Q: What is the target, and where does the binder sit?

A: It is a bacterial Ig domain-containing protein from Plantibacter, possibly a single domain of it. The binder, a nanobody, is modelled against an extended, partly acidic stretch and the neighbouring strands and loops. Every structure and outcome here is a computed prediction, not a laboratory measurement.

Q: Here are the sequences, numbered sequentially rather than by an antibody scheme.

Target: MSDRTRPTWQYVGILLIVSSALVGCTGPDAPSPSPTTSTLAPGNESTAKGEDPTPIPPEAVLVFATVDADGAAVSASAYVAGVIENGGTCTFTFSAGDAVVTAEAEGLADRATTSCGTVQVPIDQFTSGPWSASVSYTSATISELVSASSPLEIP

Starting nanobody: QVQLVESGGGLVQPGGSLRLSCAASGFNFIIVFMGWYRQAPGKQRELVARFFRGGRTTYADSVKGRFTISGDNAKNTVYLQMNSLKPEDTAVYYCNALVIDLDSDGDLAVYWGQGTQVTVSS

Computed backbone of the complex, before any changes:
């Protein structure tokens, strides 16, 4: 996926003199011609793909939780960023008031993340109305990570 | 491909305030966090603050109590409210984002904005 960088520069990154009334307040500032820059500097070009110099802290991310197209189940999928390992446990939690439904999956190392895969829970475990979905992750190295909640509507 | 669009930089007197914004757009991605880095002339780029999808925030020690990061996950947008600005805060401020690329089975990618100049005149 390294080909997805947009290093510059759909517009003339020409000098700021023309458009800059104040330092850095107009869209892109234009420092240098794009092809001779030794690194992709996000100083005056459009969005650039790169590296973050700070280590990525672990974070559980619920990708989706939705009722399947046939209406028979709820499917949910998640990843854990910042951790690449096998043997952890992903726990998907669905709640509405006092009602709670859970499903577990083993975390599996992937190229850049730990994958929780996709779980399915039969629709008959849910009452109609608004629910909330999240995922948590635990492992030998991670005591607990909990994702943001996402809304889930059960017809 | 994700694009980050920054705004809000400028010139301000010491003790003043500025608010930076950064919005992410694109297809088939999910943001893990968005954040702000800054780079003063002759210094290494340093982390200022991060906003995680779950609402958690982190700050560099030098800005705690003066800067507040917030976000709107539905808009893929992060904001940095900078209060009590000091000459030492003068830098180019860069937005970044760590995303999960859903087209690539969850590969991670970091994107950087173009930067916006913040100048605190002494």

What holds them together?

A: Binder Arg50 and Arg56, in CDR2, form salt bridges with target Asp52 and Glu59 respectively. Hydrophobic residues in CDR1 and CDR3 cover target Ile56, Val61, Val63, Tyr79 and Ala81. This design is the first baseline, and each round makes one substitution in the best nanobody so far.

Q: Before I order Val32→Ala, in CDR1, is it predicted to hurt binding?

A: Yes, predicted binding suffers. Valine rests against target Glu59, Val61 and Ala81. With alanine the nanobody adopts a different pose, where this residue only grazes target Thr93 and Val100. The starting pose may depend on valine's extra bulk.

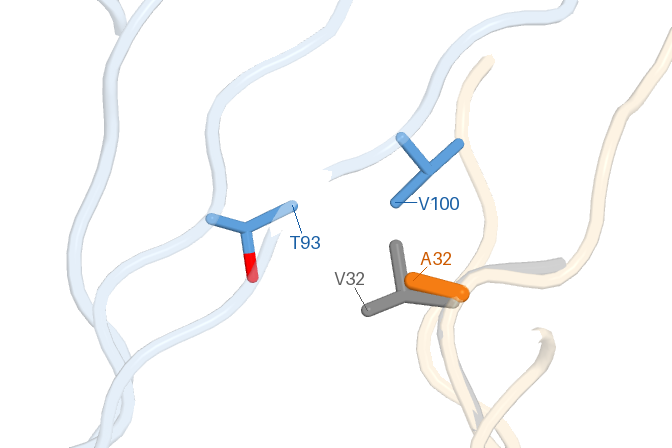
Val32→Ala with target Thr93 and Val100; in the close-ups, the old side chain is gray, the new one orange and the target blue. Dashes in these pictures mark polar contacts in a single prediction; the text follows the consensus of the predictions, so the two can differ.

Q: Which way does Asp105→Pro, in CDR3, shift predicted affinity?

A: Upward; affinity likely rises. Aspartate only brushes target Tyr79, Asp110 and Arg111, whereas proline packs against Tyr79. The pose shifts, and binder Gly54, Ser104 and Gly106 gain hydrogen bonds to target Glu59, Arg111 and Ala112 respectively, though some packing elsewhere is lost. Proline may stiffen the loop in a useful shape. It joins the baseline.

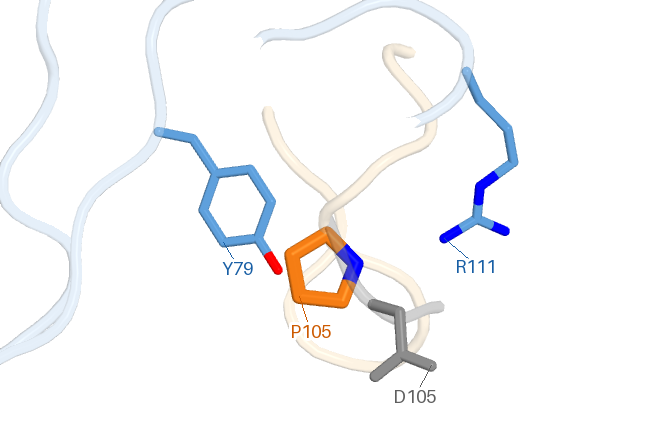
Asp105→Pro with target Tyr79 and Arg111.

Q: For the Gly54→Ile variant, in CDR2, what change in binding is expected?

A: Predicted binding deteriorates sharply. Glycine's backbone hydrogen-bonds to target Glu59. Isoleucine ends up in a different pose, scarcely reaching target Val100 and Thr102. A bulky, branched side chain probably fits poorly here.

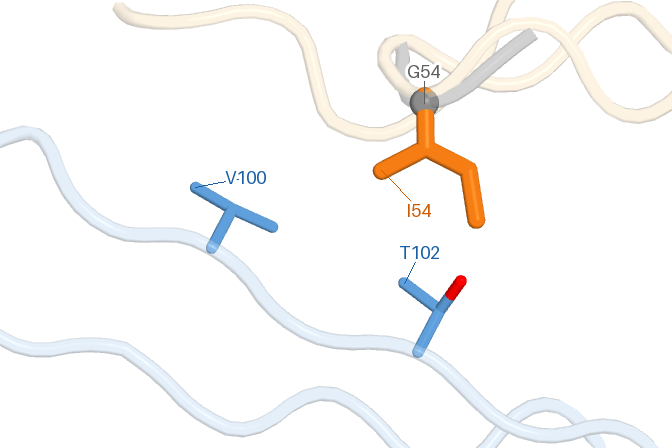
Gly54→Ile with target Val100 and Thr102.

Q: Is Leu108→Phe, in CDR3, expected to hurt?

A: Yes, modelled binding weakens. Leucine nestles against target Ala81, Ala112 and Thr113. Phenylalanine keeps Ala112 and reaches Ile56 but leaves the other two. The pose shifts and, despite some new contacts, binder Gly54 loses its bond to target Glu59. A flat ring seems to suit this spot less well.

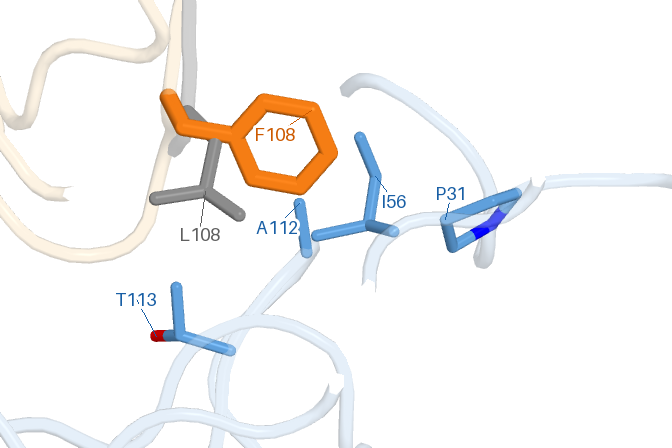
Leu108→Phe with target Ile56, Ala112 and Thr113.

Q: Predict the direction for Arg56→Phe, in CDR2.

A: Steeply downward in predicted affinity. Arginine makes a salt bridge with target Glu59 and a hydrogen bond to the backbone of Pro58. Phenylalanine can make neither, and the model finds no reliable binding arrangement.

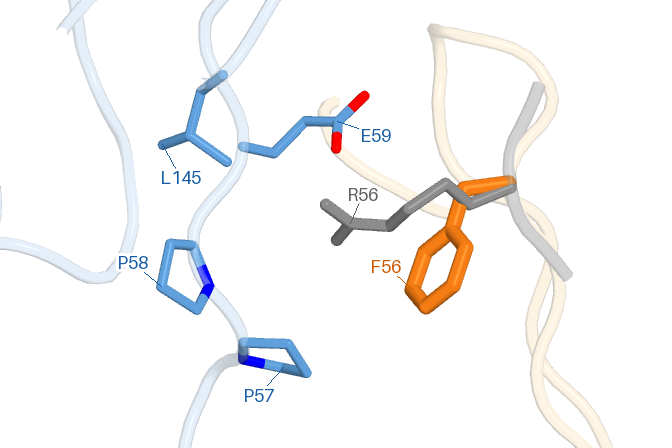
Arg56→Phe with target Pro58 and Glu59.

Q: How should binding change in the Gly54→Ser variant?

A: It is predicted to improve. With a shift in pose, serine keeps the backbone hydrogen bond to target Glu59 and adds another through its side chain. A small hydroxyl donor appears to suit that carboxylate where isoleucine does not. Ser54 joins Pro105 in the baseline.

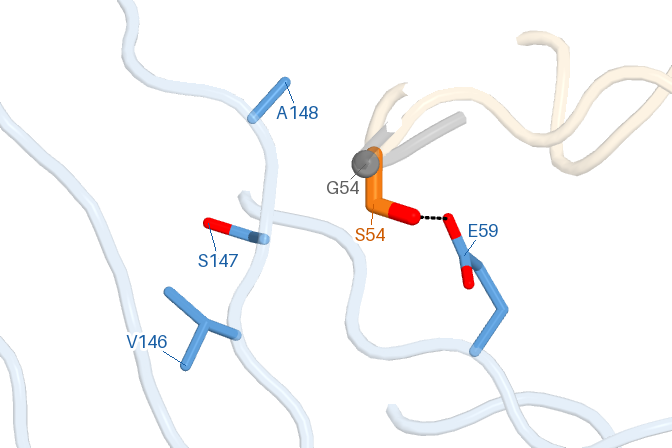
Gly54→Ser with target Glu59 and Ser147.

Q: Would Arg53→Asp, in CDR2, hurt predicted binding?

A: Yes, it suffers badly, and no pose is convincing. Arginine bonds to target Glu59 through its backbone, which aspartate could also do, so that contact alone does not explain the loss. Placing a negative charge near Glu59 is a plausible cause.

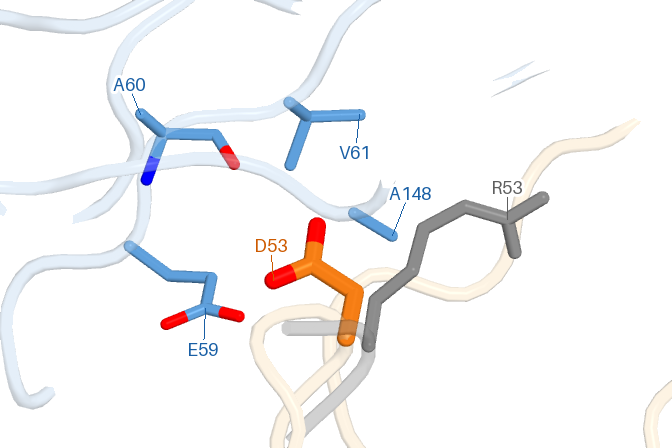
Arg53→Asp with target Glu59 and Val61.

Q: Where does Arg50→Ser, in CDR2, send affinity?

A: Downward; it likely drops a long way. Arginine pairs with target Asp52 and hydrogen-bonds to Thr54. Serine is uncharged and presumably too short to replace those links, and the complex cannot be placed with confidence.

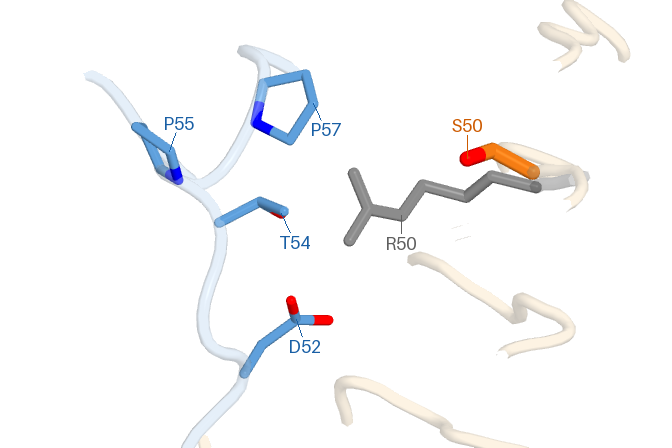
Arg50→Ser with target Asp52 and Thr54.

Q: What change is expected for the Leu108→Tyr variant?

A: Predicted binding deteriorates. Like phenylalanine, tyrosine touches target Ile56 and Ala112 while giving up leucine's contacts with Ala81 and Thr113. Binder Gly106 gains hydrogen bonding to target Thr113, but binder Arg50 loses its bond to target Thr54. Both results suggest that leucine's shape fits better than a ring.

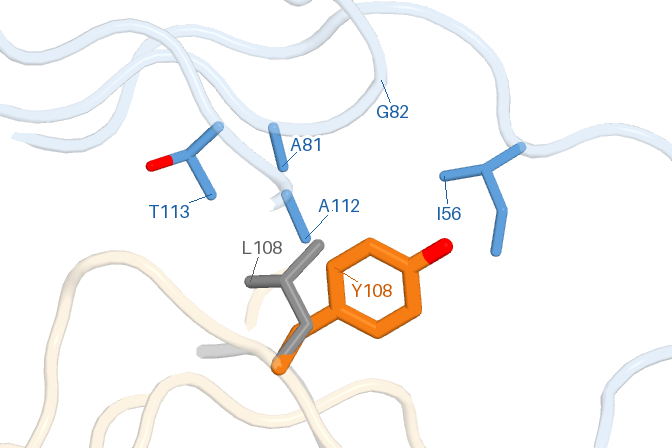
Leu108→Tyr with target Ile56, Ala81, Ala112 and Thr113.

Q: On the current baseline, is Val32→Ala expected to hurt?

A: No, it actually helps in the prediction. Alanine keeps valine's contact with target Glu59 and gives up Val61 and Ala81. Binder Phe33 now packs against target Ile56 and Pro57, and binder Ile30 moves from target Val63 to Val61. This substitution loses in the starting design, so context matters: Pro105 and Ser54 may steady the pose enough for a smaller residue to let its neighbours settle, though their roles cannot be separated. Ala32 enters the baseline.

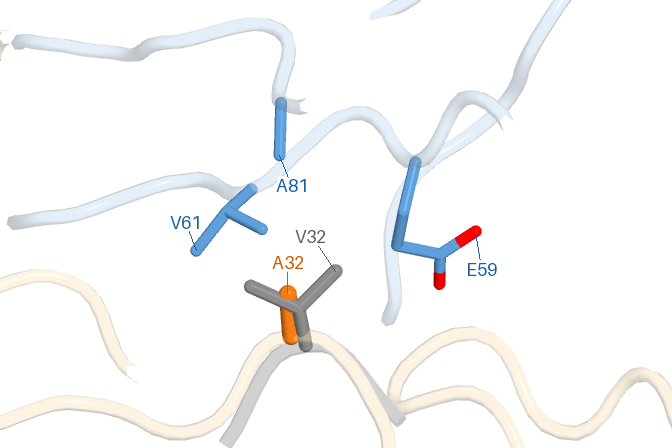
Val32→Ala with target Glu59, Val61 and Ala81.

Q: In which direction does Arg50→Asn move affinity?

A: Far downward, by prediction, with no trustworthy pose. Arginine here engages target Asp52, Thr54 and Pro57. Asparagine can hydrogen-bond but, like serine, lacks the reach and positive charge that this position seems to need.

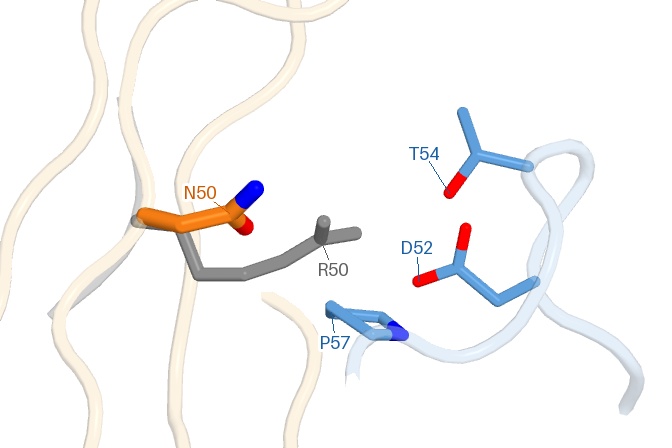
Arg50→Asn with target Asp52, Thr54 and Pro57.

Q: For the Pro105→His variant, which way does binding go?

A: Modelled binding falls heavily. Proline sits against target Tyr79, while histidine only skims Tyr79 and Asp110. The pose shifts, and binder Ser104 and Gly106 lose their hydrogen bonds to target Arg111 and Ala112. Those bonds come and go with proline, which supports the idea that it shapes the loop.

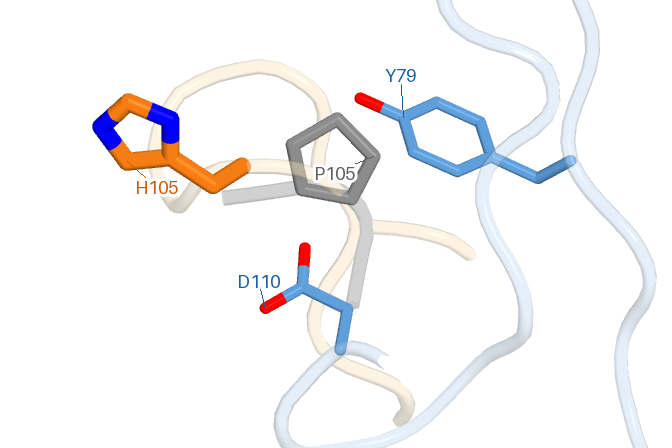
Pro105→His with target Tyr79 and Asp110.

Q: Before I order Phe52→Trp, in CDR2, should I expect it to hurt?

A: Yes, predicted binding suffers severely. Phenylalanine lies against target Pro57 and Glu59, and with tryptophan no dependable pose emerges. The larger ring may crowd this part of the interface.

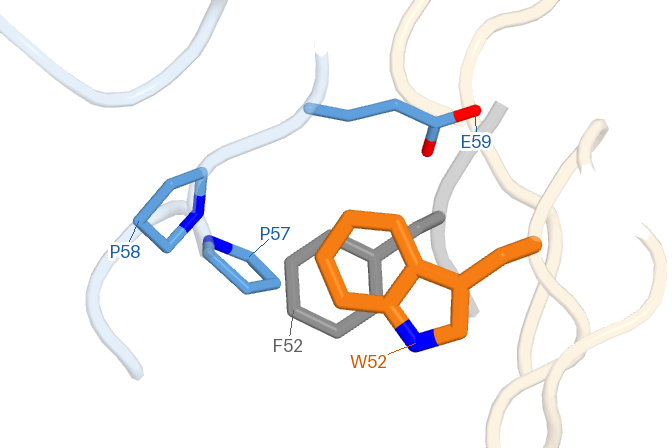
Phe52→Trp with target Pro57, Pro58 and Glu59.

Q: Predict the direction for Val110→Pro, in CDR3.

A: Downward; affinity likely drops. Valine makes a backbone-to-backbone hydrogen bond with target Gly50 and packs along Gly50, Glu51 and Asp52. Proline holds no steady contact, perhaps because it has no backbone NH to donate. As the pose shifts, binder Leu4 loses its bond to target Thr47, and binder Tyr37 lets go of target Asp52.

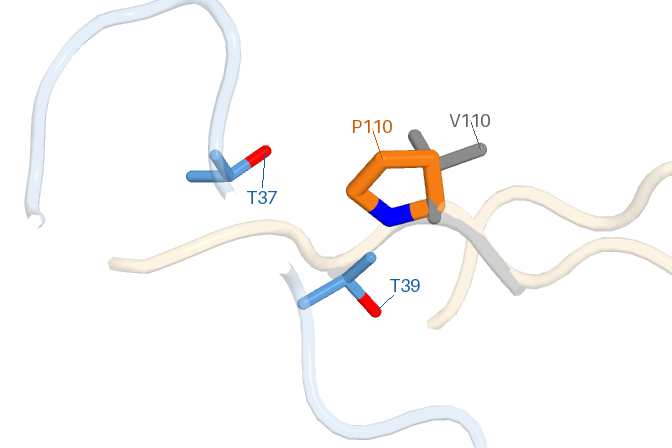
Val110→Pro with target Thr37 and Thr39.

Q: What happens to binding in the Arg56→Tyr variant?

A: It is predicted to deteriorate greatly, leaving no credible pose. Arginine's links to target Pro58 and Glu59 are at stake again. Tyrosine's hydroxyl does not rescue the aromatic ring, suggesting that arginine's charge and flexible reach matter.

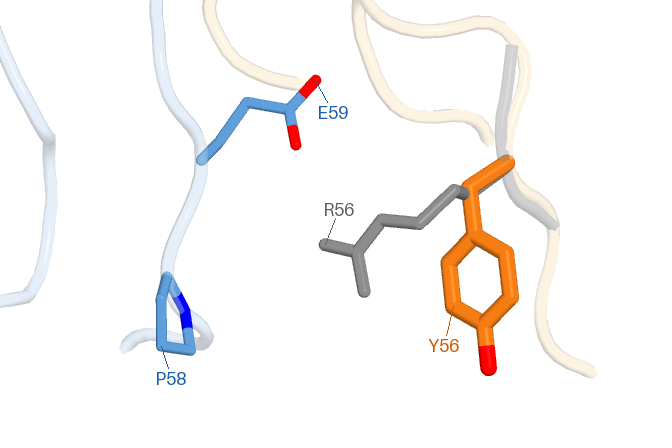
Arg56→Tyr with target Pro58 and Glu59.

Q: Is Ala32→Lys expected to hurt?

A: Yes, predicted binding drops sharply, and the pose becomes uncertain. Alanine touches target Glu59, so a positive charge might look attractive. However, valine's earlier contacts place hydrophobic target Val61 and Ala81 close by, and a long, charged side chain probably cannot be accommodated.

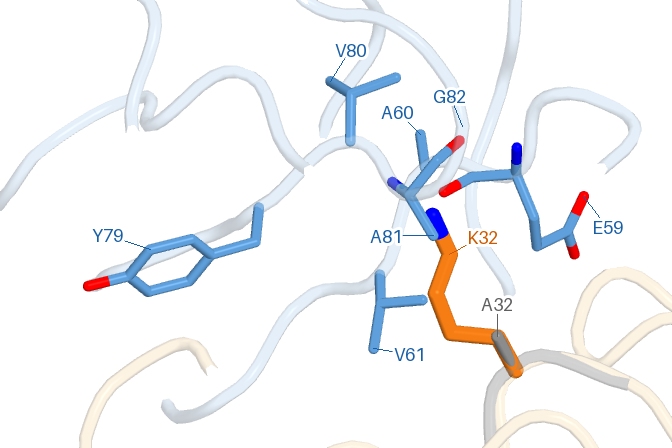
Ala32→Lys with target Glu59, Val61 and Ala81.

Q: Which design comes out best overall?

A: The one carrying Val32→Ala, Gly54→Ser and Asp105→Pro. It is predicted to bind far better than the start, with a confidently modelled interface.

Final nanobody: QVQLVESGGGLVQPGGSLRLSCAASGFNFIIAFMGWYRQAPGKQRELVARFFRSGRTTYADSVKGRFTISGDNAKNTVYLQMNSLKPEDTAVYYCNALVIDLDSPGDLAVYWGQGTQVTVSS

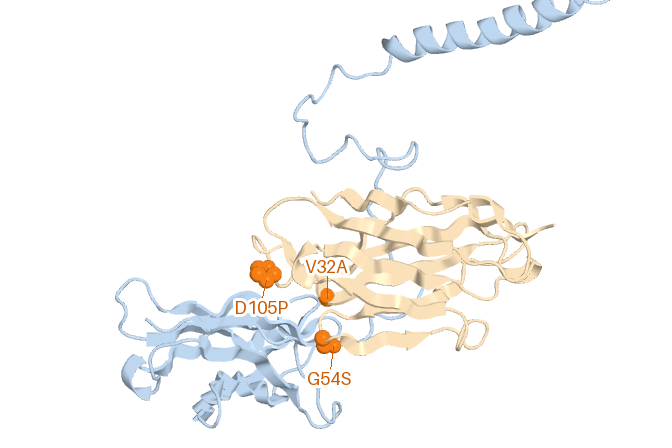
The whole final complex, with the target pale blue, the binder pale orange and the side chains that differ from the start as orange spheres.

Q: What does this target want from a binder?

A: The predictions favor arginines at binder positions 50 and 56, facing target Asp52 and Glu59. Around Glu59 they also favor phenylalanine at binder position 52, arginine over aspartate at 53, and a small hydrogen-bond donor, serine, at 54. Binder position 32 does best with alanine, but that holds only in the design with Ser54 and Pro105.

In CDR3, they favor Pro105 against target Tyr79, Leu108 against target Ala81, Ala112 and Thr113, and a residue such as Val110 whose backbone can bond to target Gly50. In the binder, they argue against uncharged replacements for Arg50 or Arg56, added bulk at 32 or 52, isoleucine at 54, histidine at 105, aromatic rings at 108 and proline at 110.